# Pairing a minibinder with a strand of a THUMP-like domain

A phenylalanine stood out at this site, set between leucines along a β-strand whose backbone was open to pairing. The target was a THUMP-like domain-containing protein from an unclassified Streptomyces, possibly just one domain of it, and the binder was a 90-residue minibinder. All structures and binding effects described here were inferred by computation, not observed in experiments.

Target sequence: MPDLGRAHEAEWISHDGHIQEAVLWFGLDGMRTSWPTTVRKATLLPARASLTGRGLPHPAVRPVGRYLYAPDPAVIHARLLAELSEDLAASLVDEAGTLLTSDGLRPTPFATAYEVTEVLPFDSAGLQAALRGRTIGRVTVAVVHGLQIEADAFHHDLTPQDPRAATVFITGPASRPAMLITDPAPAAHTP

Starting binder: LRLRLSLDSRVEIDDDEVTVTFDLSAARGGDSERPRYRFDDVTLDLRVEDGEPTLRIAITSPDLDDYNVTVTRDGDTLRVVIRKEDDDDN

Predicted starting complex, target first:
């Protein structure tokens, strides 16, 4: 009995930063043998940007630098962090995480970029003090997938009239999590 | 909703496995219809592009790696098996 094998392409599609679907493509031509490896692809809509797998090894880890990249869910699900890391000259913040970091800023449709303003150990009181010291009245907390930490456990006692807003990332490793206070990255410029 | 094509297909469901069997002979007469089957988050869509038949499987779950998909063809019978895999410890 002929077996067409595995899909020749797997495509993860997001729309405005939300995963919409994953699509498997199979050739049914009786003359075609099975593909040796499924090509992975991430496609972002409405931008119509696509990132195709290149068989790269898992990215290296480095200490948190000046910039942080949060990849689009399609890139994460397609497991194309290595390809994005190479394109951005960036590295992982944590071996098991998805955040990338660098000291240079590069434009990309495949990730949201942030500028890191402070790195703290995982300490709710320390975070609260740092936020007050920076006059931050509004905080969005983002917990890296896989950590057993509730994001709403870190709110409290902000002064809503304080003018600044920040995004705080809680990152691994799980044995020693860290907190990163960030602002939106500045616009990339022609060097 | 996408186009729905009502073809008599055999569907067998086990705890974590769905088998869909299509009879491709319905398309033999220059048929331009694309058989489509939907089960929960999965849509199967048989297409012909540039004279080559392809099968598109769309899964609206973010975790495609949780699924194993096998496609086999015996003459005019196309058999698609979709199995949800247990998470590996990673």
């Amino acid at each position: 009995m002929p077996d067409l094998g595995r899909a020749h392409e797997a495509e993860w599609i997001s729309h405005d930063g939300h995963i919409q679907e994953a699509v498997l493509w199979f050739g049914l031509d009786g003359m075609r043998t099975s593909w040796p490896t499924t090509v992975r692809k991430a496609t972002l809509l409405p931008a119509r940007a696509s990132l195709t797998g290149r068989g790269l090894p898992h990215p290296a880890v480095r200490p948190v630098g000046r910039y942080l990249y949060a990849p689009d869910p399609a890139v994460i699900h397609a497991r194309l962090l290595a390809e994005l890391s190479e394109d951005l000259a960036a590295s992982l913040v944590d071996e098991a995480g998805t955040l990338l970091t660098s000291d240079g800023l590069r434009p990309t449709p495949f990730a949201t970029a942030y500028e890191v303003t402070e790195v703290l150990p995982f300490d709710s009181a320390g975070l609260q003090a740092a936020l007050r010291g920076r006059t931050i009245g509004r905080v969005t907390v983002a917990v890296v997938h896989g950590l057993q930490i509730e994001a709403d456990a870190f709110h409290h006692d902000l002064t809503p009239q304080d003018p600044r807003a920040a995004t705080v990332f809680i990152t691994g490793p799980a044995s020693r999590p860290a907190m990163l206070i960030t602002d939106p990255a500045p616009a990339a410029h022609t060097p | 909703l996408r186009l729905r094509l009502s073809l008599d297909s055999r569907v067998e469901i086990d705890d974590d496995e769905v088998t869909v069997t299509f009879d491709l002979s319905a398309a033999r007469g220059g048929d331009s219809e694309r058989p489509r089957y939907r089960f929960d988050d999965v849509t199967l869509d048989l297409r012909v592009e540039d004279g080559e038949p392809t099968l598109r499987i769309a899964i609206t779950s973010p975790d495609l790696d949780d699924y194993n998909v096998t496609v086999t063809r015996d003459g005019d019978t196309l058999r698609v098996v979709i199995r949800k895999e247990d998470d590996d410890d990673n």

That phenylalanine was target F26. In the starting model, the binder's fifth strand ran alongside it, with backbone hydrogen bonds from binder P53, L55, I57 and I59 to target L28, F26, L24 and A22, respectively. Binder L55, I57, V69 and V71 gathered around the F26 ring. Past the end of the strand, binder P62 and L64 reached target H77 and W12, respectively, and binder D65 formed a salt bridge with target R79.

Every mutation below was in the binder. Each variant was built on, and compared with, the best design so far, called the incumbent.

## The rim of the site and the outlying loops

The T60→E mutation boosted predicted affinity for the target, and the variant became the incumbent. Like the threonine before it, this loop glutamate only grazed target Q20 and E21. Around it, binder S61 gained a backbone hydrogen bond to target Q20, and binder T72 met target L4. Binder R56 lost its salt bridge to target E21, binder V71 its backbone bond to target L4, and binder D74 its contact with target M1. Longer strand pairing may have helped, but the glutamate's own contacts did not explain the gain.

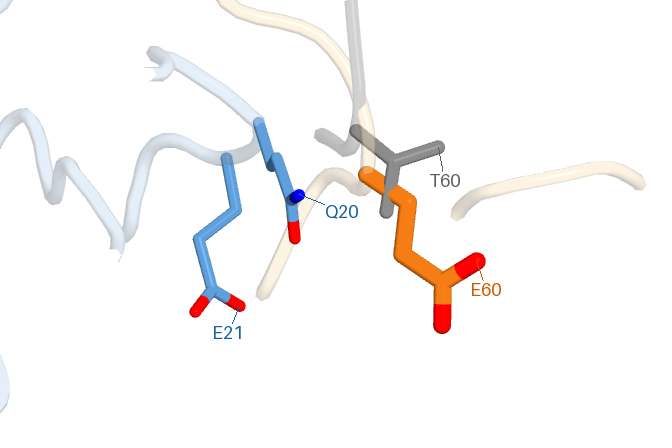
Binder T60→E beside target Q20 and E21, with the old side chain in gray, the new one in orange and target residues in blue. In every panel, a dashed line is a polar contact in that particular model; the discussion ignores those that don't recur across predictions.

For the A26→G variant, binding was expected to be on par with the incumbent's, so it was not kept. Neither residue at this binder loop position made a lasting contact with the target. Elsewhere, binder T72 slipped off target L4 at no evident cost.

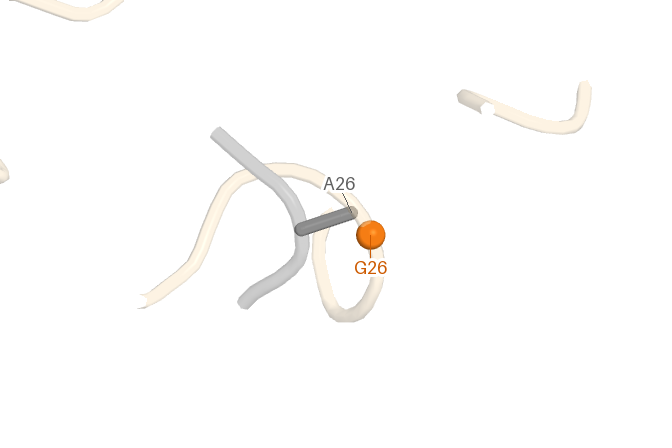
Binder A26→G, with no target residue near enough to draw.

For binding to the target, S32→D was predicted to be neutral, and the incumbent stayed. Serine and aspartate both lacked a steady target partner, so the added charge probably had little to act on. The contact of binder T72 with target L4 lapsed again, as did a backbone bond that the incumbent made from binder V71 to target G5.

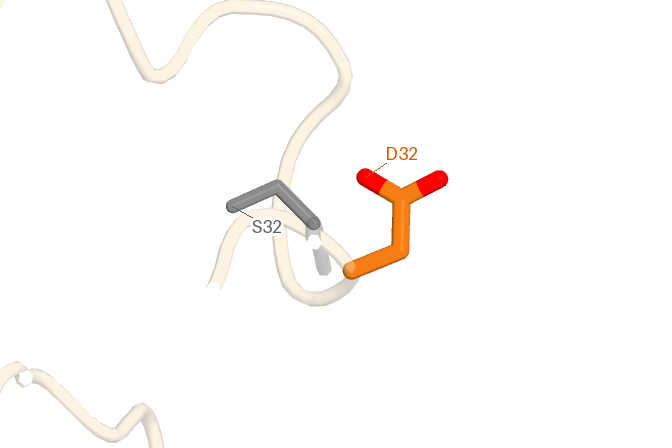
Binder S32→D, with no target residue within drawing range.

What E52→V did to modelled binding was leave it about as it stood, and it was set aside. Binder E52 had sat near the like charge of target D29, whereas valine simply rested against that residue. The bond from binder V71 to target G5 was lost. Removing a possible repulsion thus brought no net gain, perhaps because water already screened the charges.

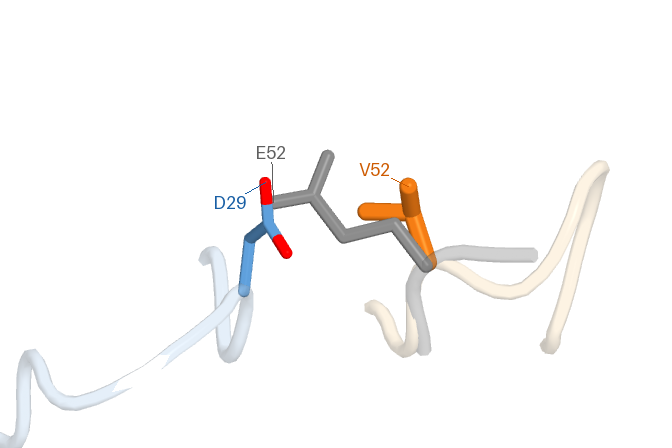
Binder E52→V next to target D29.

## The strands over target F26 and L28

The I57→A + V71→A mutations severely compromised predicted affinity and were discarded. Both original side chains had pressed against target F26, while their backbones bonded to target L24 and G5, respectively. With the alanines, the binder could no longer be placed reliably. Shortening both probably left a hollow around the ring, though their separate costs were unknown.

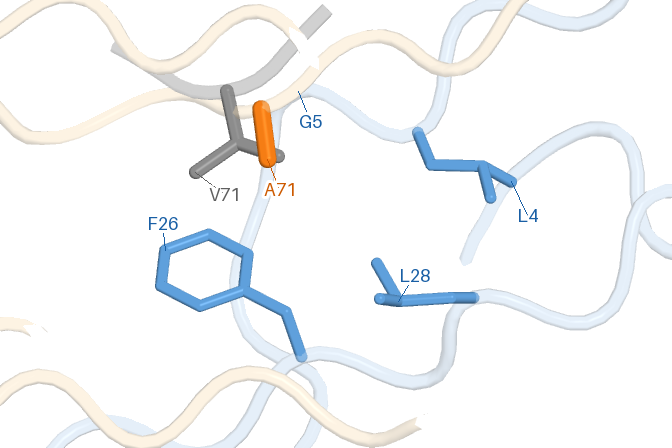
Binder V71→A with target L4, G5, F26 and L28.

For the L78→M variant, binding was expected to be weaker than the incumbent's, so leucine stayed. Methionine still reached target L28 from the seventh strand, but binder V71 lost its bond to target G5 and binder T72 left target L4. The same losses had accompanied a neutral outcome earlier, so they were a poor explanation. A branched, less flexible leucine may simply have fitted better.

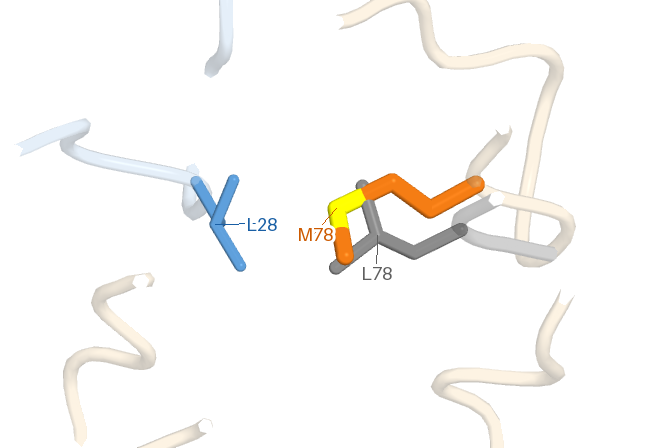
Binder L78→M against target L28.

For binding to the target, L55→E was predicted to be highly detrimental, and it was dropped. Binder L55 had both bonded to the backbone of target F26 and leaned on its side chain. The glutamate variant had no trustworthy bound arrangement. Burying a carboxylate against a nonpolar ring strips it of water with little in return, a likely reason for this single mutation's large effect.

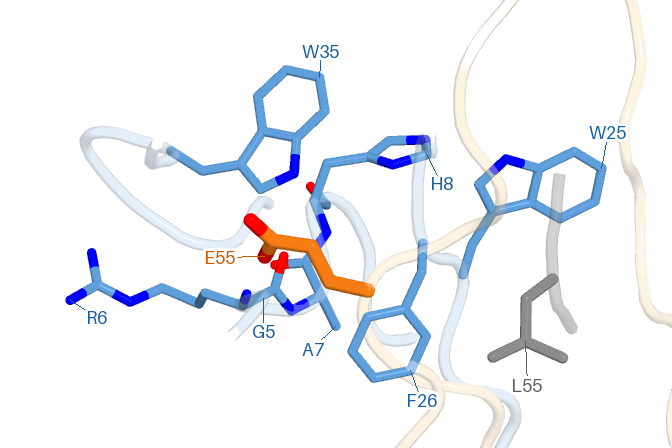
Binder L55→E, overlaid on the earlier design's pose, among target G5, R6, A7, H8, W25, F26 and W35.

What L46→K + I59→T did to computed binding was weaken it greatly, leaving the incumbent in place. Binder L46 had only brushed target L28, and binder I59 had paired with the backbone of target A22. The variant's position on the target was uncertain. Threonine can make the same backbone bond, so lost hydrophobic packing at either position, possibly within the binder itself, seemed the likelier cause.

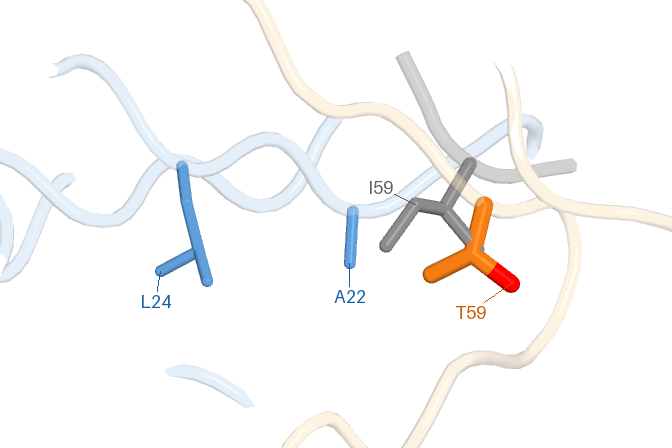
Binder I59→T near target A22 and L24.

The E60→A + R73→H mutations spared predicted affinity but were not carried forward. Alanine skimmed target Q20 and E21 much as glutamate had. Binder R73 had hydrogen-bonded to the backbone of target L28, whereas histidine bonded to the backbone of target M31 and lay against target L4 and M31. The backbone bonds from binder S61 to target Q20 and from binder V71 to target G5 disappeared, along with the contact of binder T72 with target L4. The new contacts may have offset these losses.

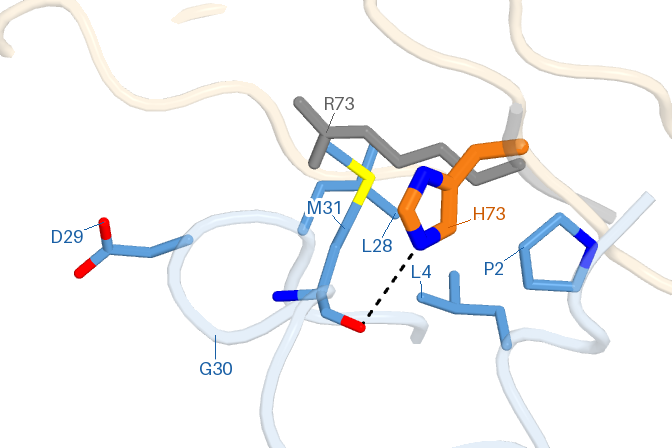
Binder R73→H among target P2, L4, L28, D29, G30 and M31.

For the P53→N + I59→N variant, binding was expected to be far weaker than the incumbent's, and it was abandoned. Binder P53 had met target L28 through both backbone and side chain, while binder I59 paired with target A22 at the strand's other end. No dependable complex emerged. Asparagine is polar and a poor strand former, so it could have loosened either end.

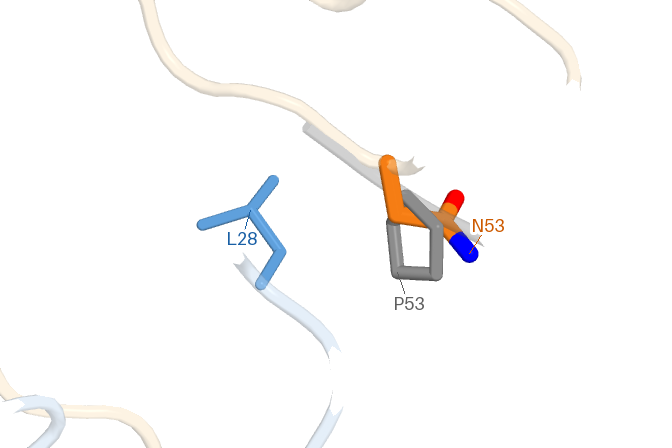
Binder P53→N beside target L28.

For binding to the target, L55→G + L78→V was predicted to be strongly detrimental, so neither mutation was kept. The leucines had covered target F26 and L28, respectively, and the variant found no convincing placement. Glycine removed a side chain and made the strand more flexible, while valine had less reach than leucine. Either could have opened up the hydrophobic cluster.

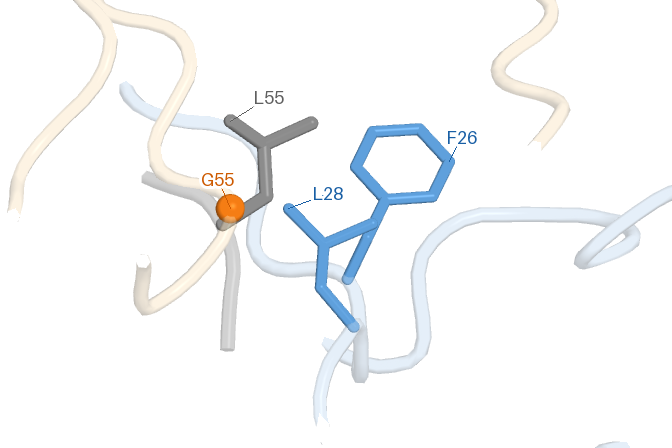
Binder L55→G with target F26 and L28.

## The paired strand and its neighbouring loops

What S6→P + P53→L did to predicted binding was strengthen it, making this variant the incumbent. Binder position 6 had no steady target contact before or after. Binder L53 kept proline's backbone bond and side-chain contact with target L28 and added a backbone hydrogen bond to target D29. Binder R28 also formed a salt bridge with target D29, and binder T72 reached target P2. Unlike proline, leucine has a backbone NH to donate, which may have helped this end settle, but neither mutation was tested alone.

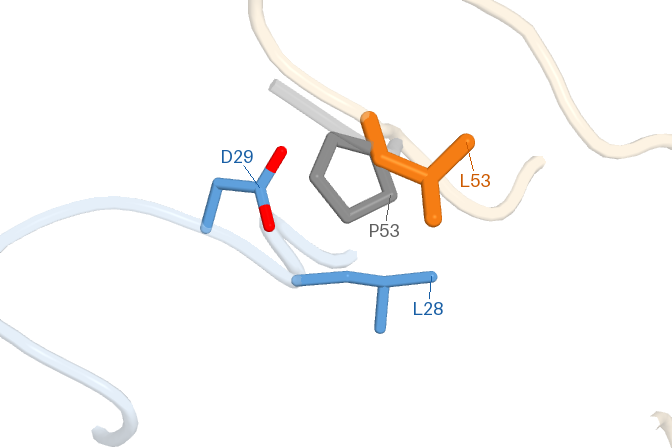
Binder P53→L alongside target L28 and D29.

The R28→E + L55→Y mutations sharply compromised modelled affinity and were discarded. In the incumbent, binder R28 paired with target D29, and binder L55 nestled against target F26 and L28. The variant could not be positioned with confidence. Charge reversal could have turned attraction into repulsion, and tyrosine may have been too bulky and polar for the leucine's space.

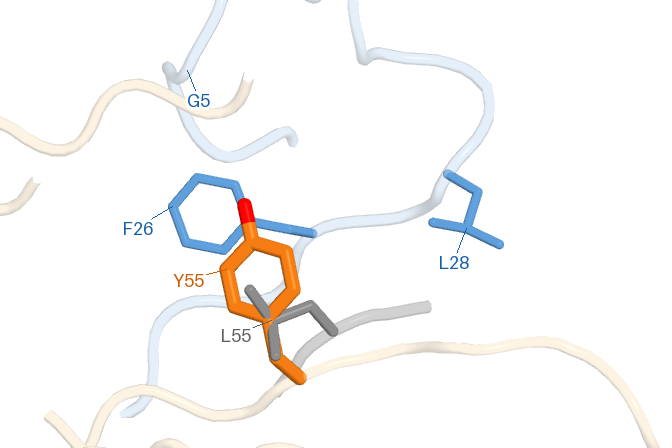
Binder L55→Y with target G5, F26 and L28.

For the E60→Y variant, binding was expected to be much weaker than the incumbent's, so glutamate stayed. Tyrosine lay against target E21, which glutamate had hardly reached, and binder R47 gained a contact with target W25. However, binder S61 lost its backbone bonds to target Q20 and A22. The large ring may have won its contact by prying this end of the pairing apart.

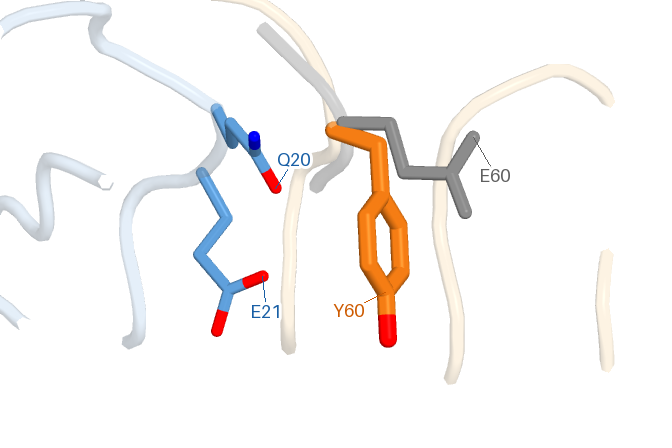
Binder E60→Y beside target Q20 and E21.

For binding to the target, L55→K + E60→D was predicted to be very detrimental, and it was not adopted. Binder L55 had lain against target F26 and L28, while binder E60 was peripheral. The model offered no reliable bound arrangement. A buried lysine was the natural suspect, given the result with L55→E, though the shorter acid at position 60 may have contributed.

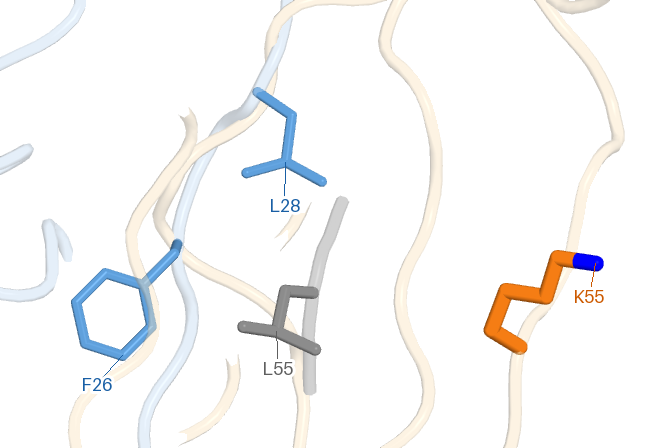
Binder L55→K, overlaid on the earlier design's pose, with target F26 and L28.

What A58→L + E60→V did to computed binding was weaken it, and the incumbent stood. Binder A58 had only grazed target A22 and V23, whereas leucine leaned on target E21. Valine remained as marginal to target Q20 and E21 as glutamate had been. Nonpolar bulk may have been a poor match for this polar rim, but the contacts did not settle the cause.

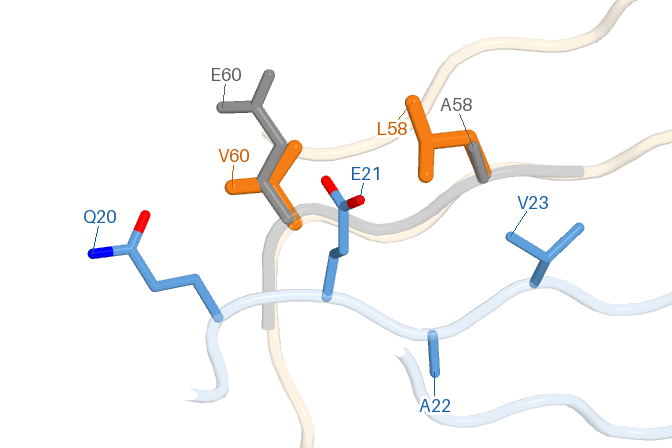
Binder A58→L + E60→V with target Q20, E21, A22 and V23.

The A26→G + G30→P mutations raised predicted affinity, and the variant became the incumbent. Neither loop position held a steady target contact before or after, so contacts did not explain the gain. A26→G alone had been neutral on an earlier incumbent, which pointed tentatively to the proline or the combination. Proline may have stiffened the loop carrying binder R28.

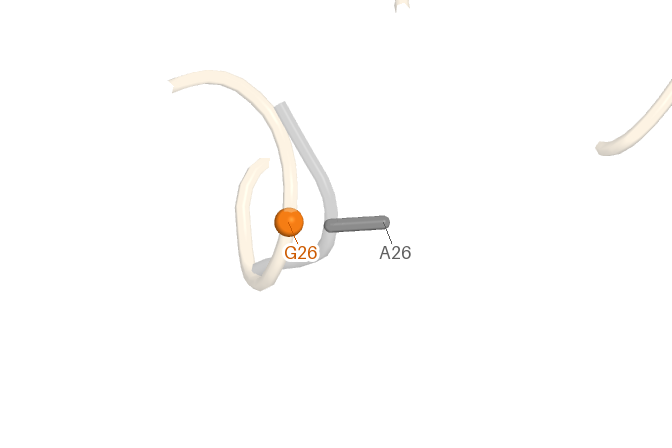
Binder A26→G, with no target residue close enough to show.

For the L53→F variant, binding was expected to be weaker than the incumbent's, so leucine was retained. Phenylalanine preserved the backbone bond and side-chain contact with target L28 but lost the backbone bond to target D29. The salt bridge from binder R28 to target D29 also went, as did a contact between binder T72 and target M1, while binder R47 gained one with target W25. The larger ring probably disturbed the fit around target D29.

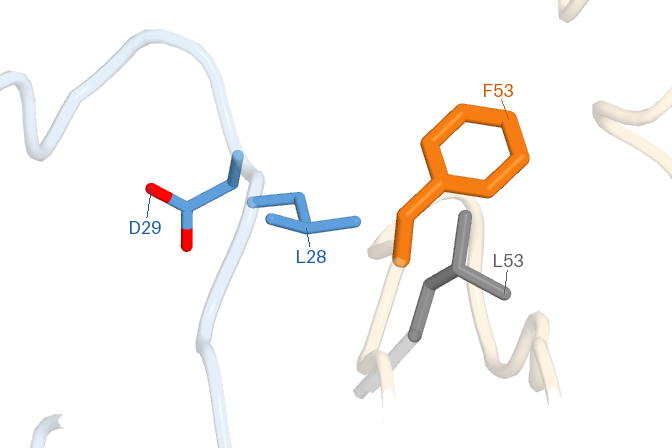
Binder L53→F next to target L28 and D29.

## The whole interface

The best design carried S6→P + A26→G + G30→P + P53→L + T60→E. It was predicted to bind far better than the starting design, with a confidently modelled interface.

Final binder: LRLRLPLDSRVEIDDDEVTVTFDLSGARGPDSERPRYRFDDVTLDLRVEDGELTLRIAIESPDLDDYNVTVTRDGDTLRVVIRKEDDDDN

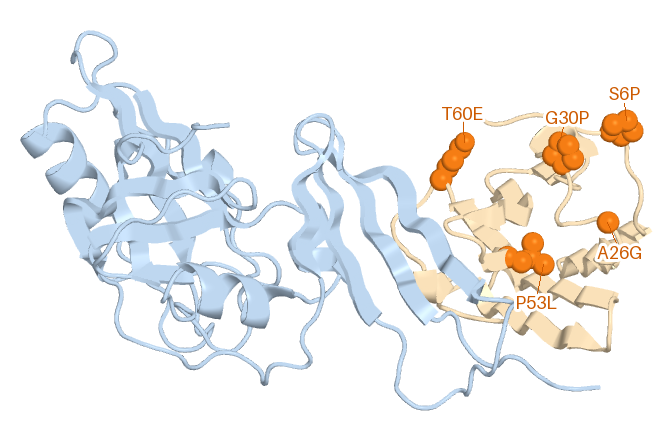
The whole final complex, with the target in pale blue, the binder in pale orange and the side chains that differ from the start as orange spheres.

The predictions favored a binder that paired backbone to backbone with the target from Q20 to D29, through binder L53, L55, I57, I59 and S61. Binder V71 and R73 added backbone bonds to target L4 and P2.

Over target L24, F26 and L28, they favored a snug aliphatic cluster of binder L55, I57, V69, V71 and L78. Leucine at position 55 had the clearest support, since every variant replacing it fared far worse, and leucine was preferred to methionine at 78. Near target D29, the favored arrangement was leucine rather than phenylalanine at binder position 53, with binder R28 supplying the opposite charge. Binder P62, L64 and D65 kept their contacts with target H77, W12 and R79, respectively, but were never varied.

The predictions argued against putting charge into the hydrophobic cluster, shrinking its side chains, or making binder L46, I59 and position 53 polar, although much of that evidence came from paired mutations. At the rim beside target Q20 and E21, they favored glutamate at binder position 60 over threonine and especially over a bulky tyrosine, whose extra contact came with a loss of backbone pairing.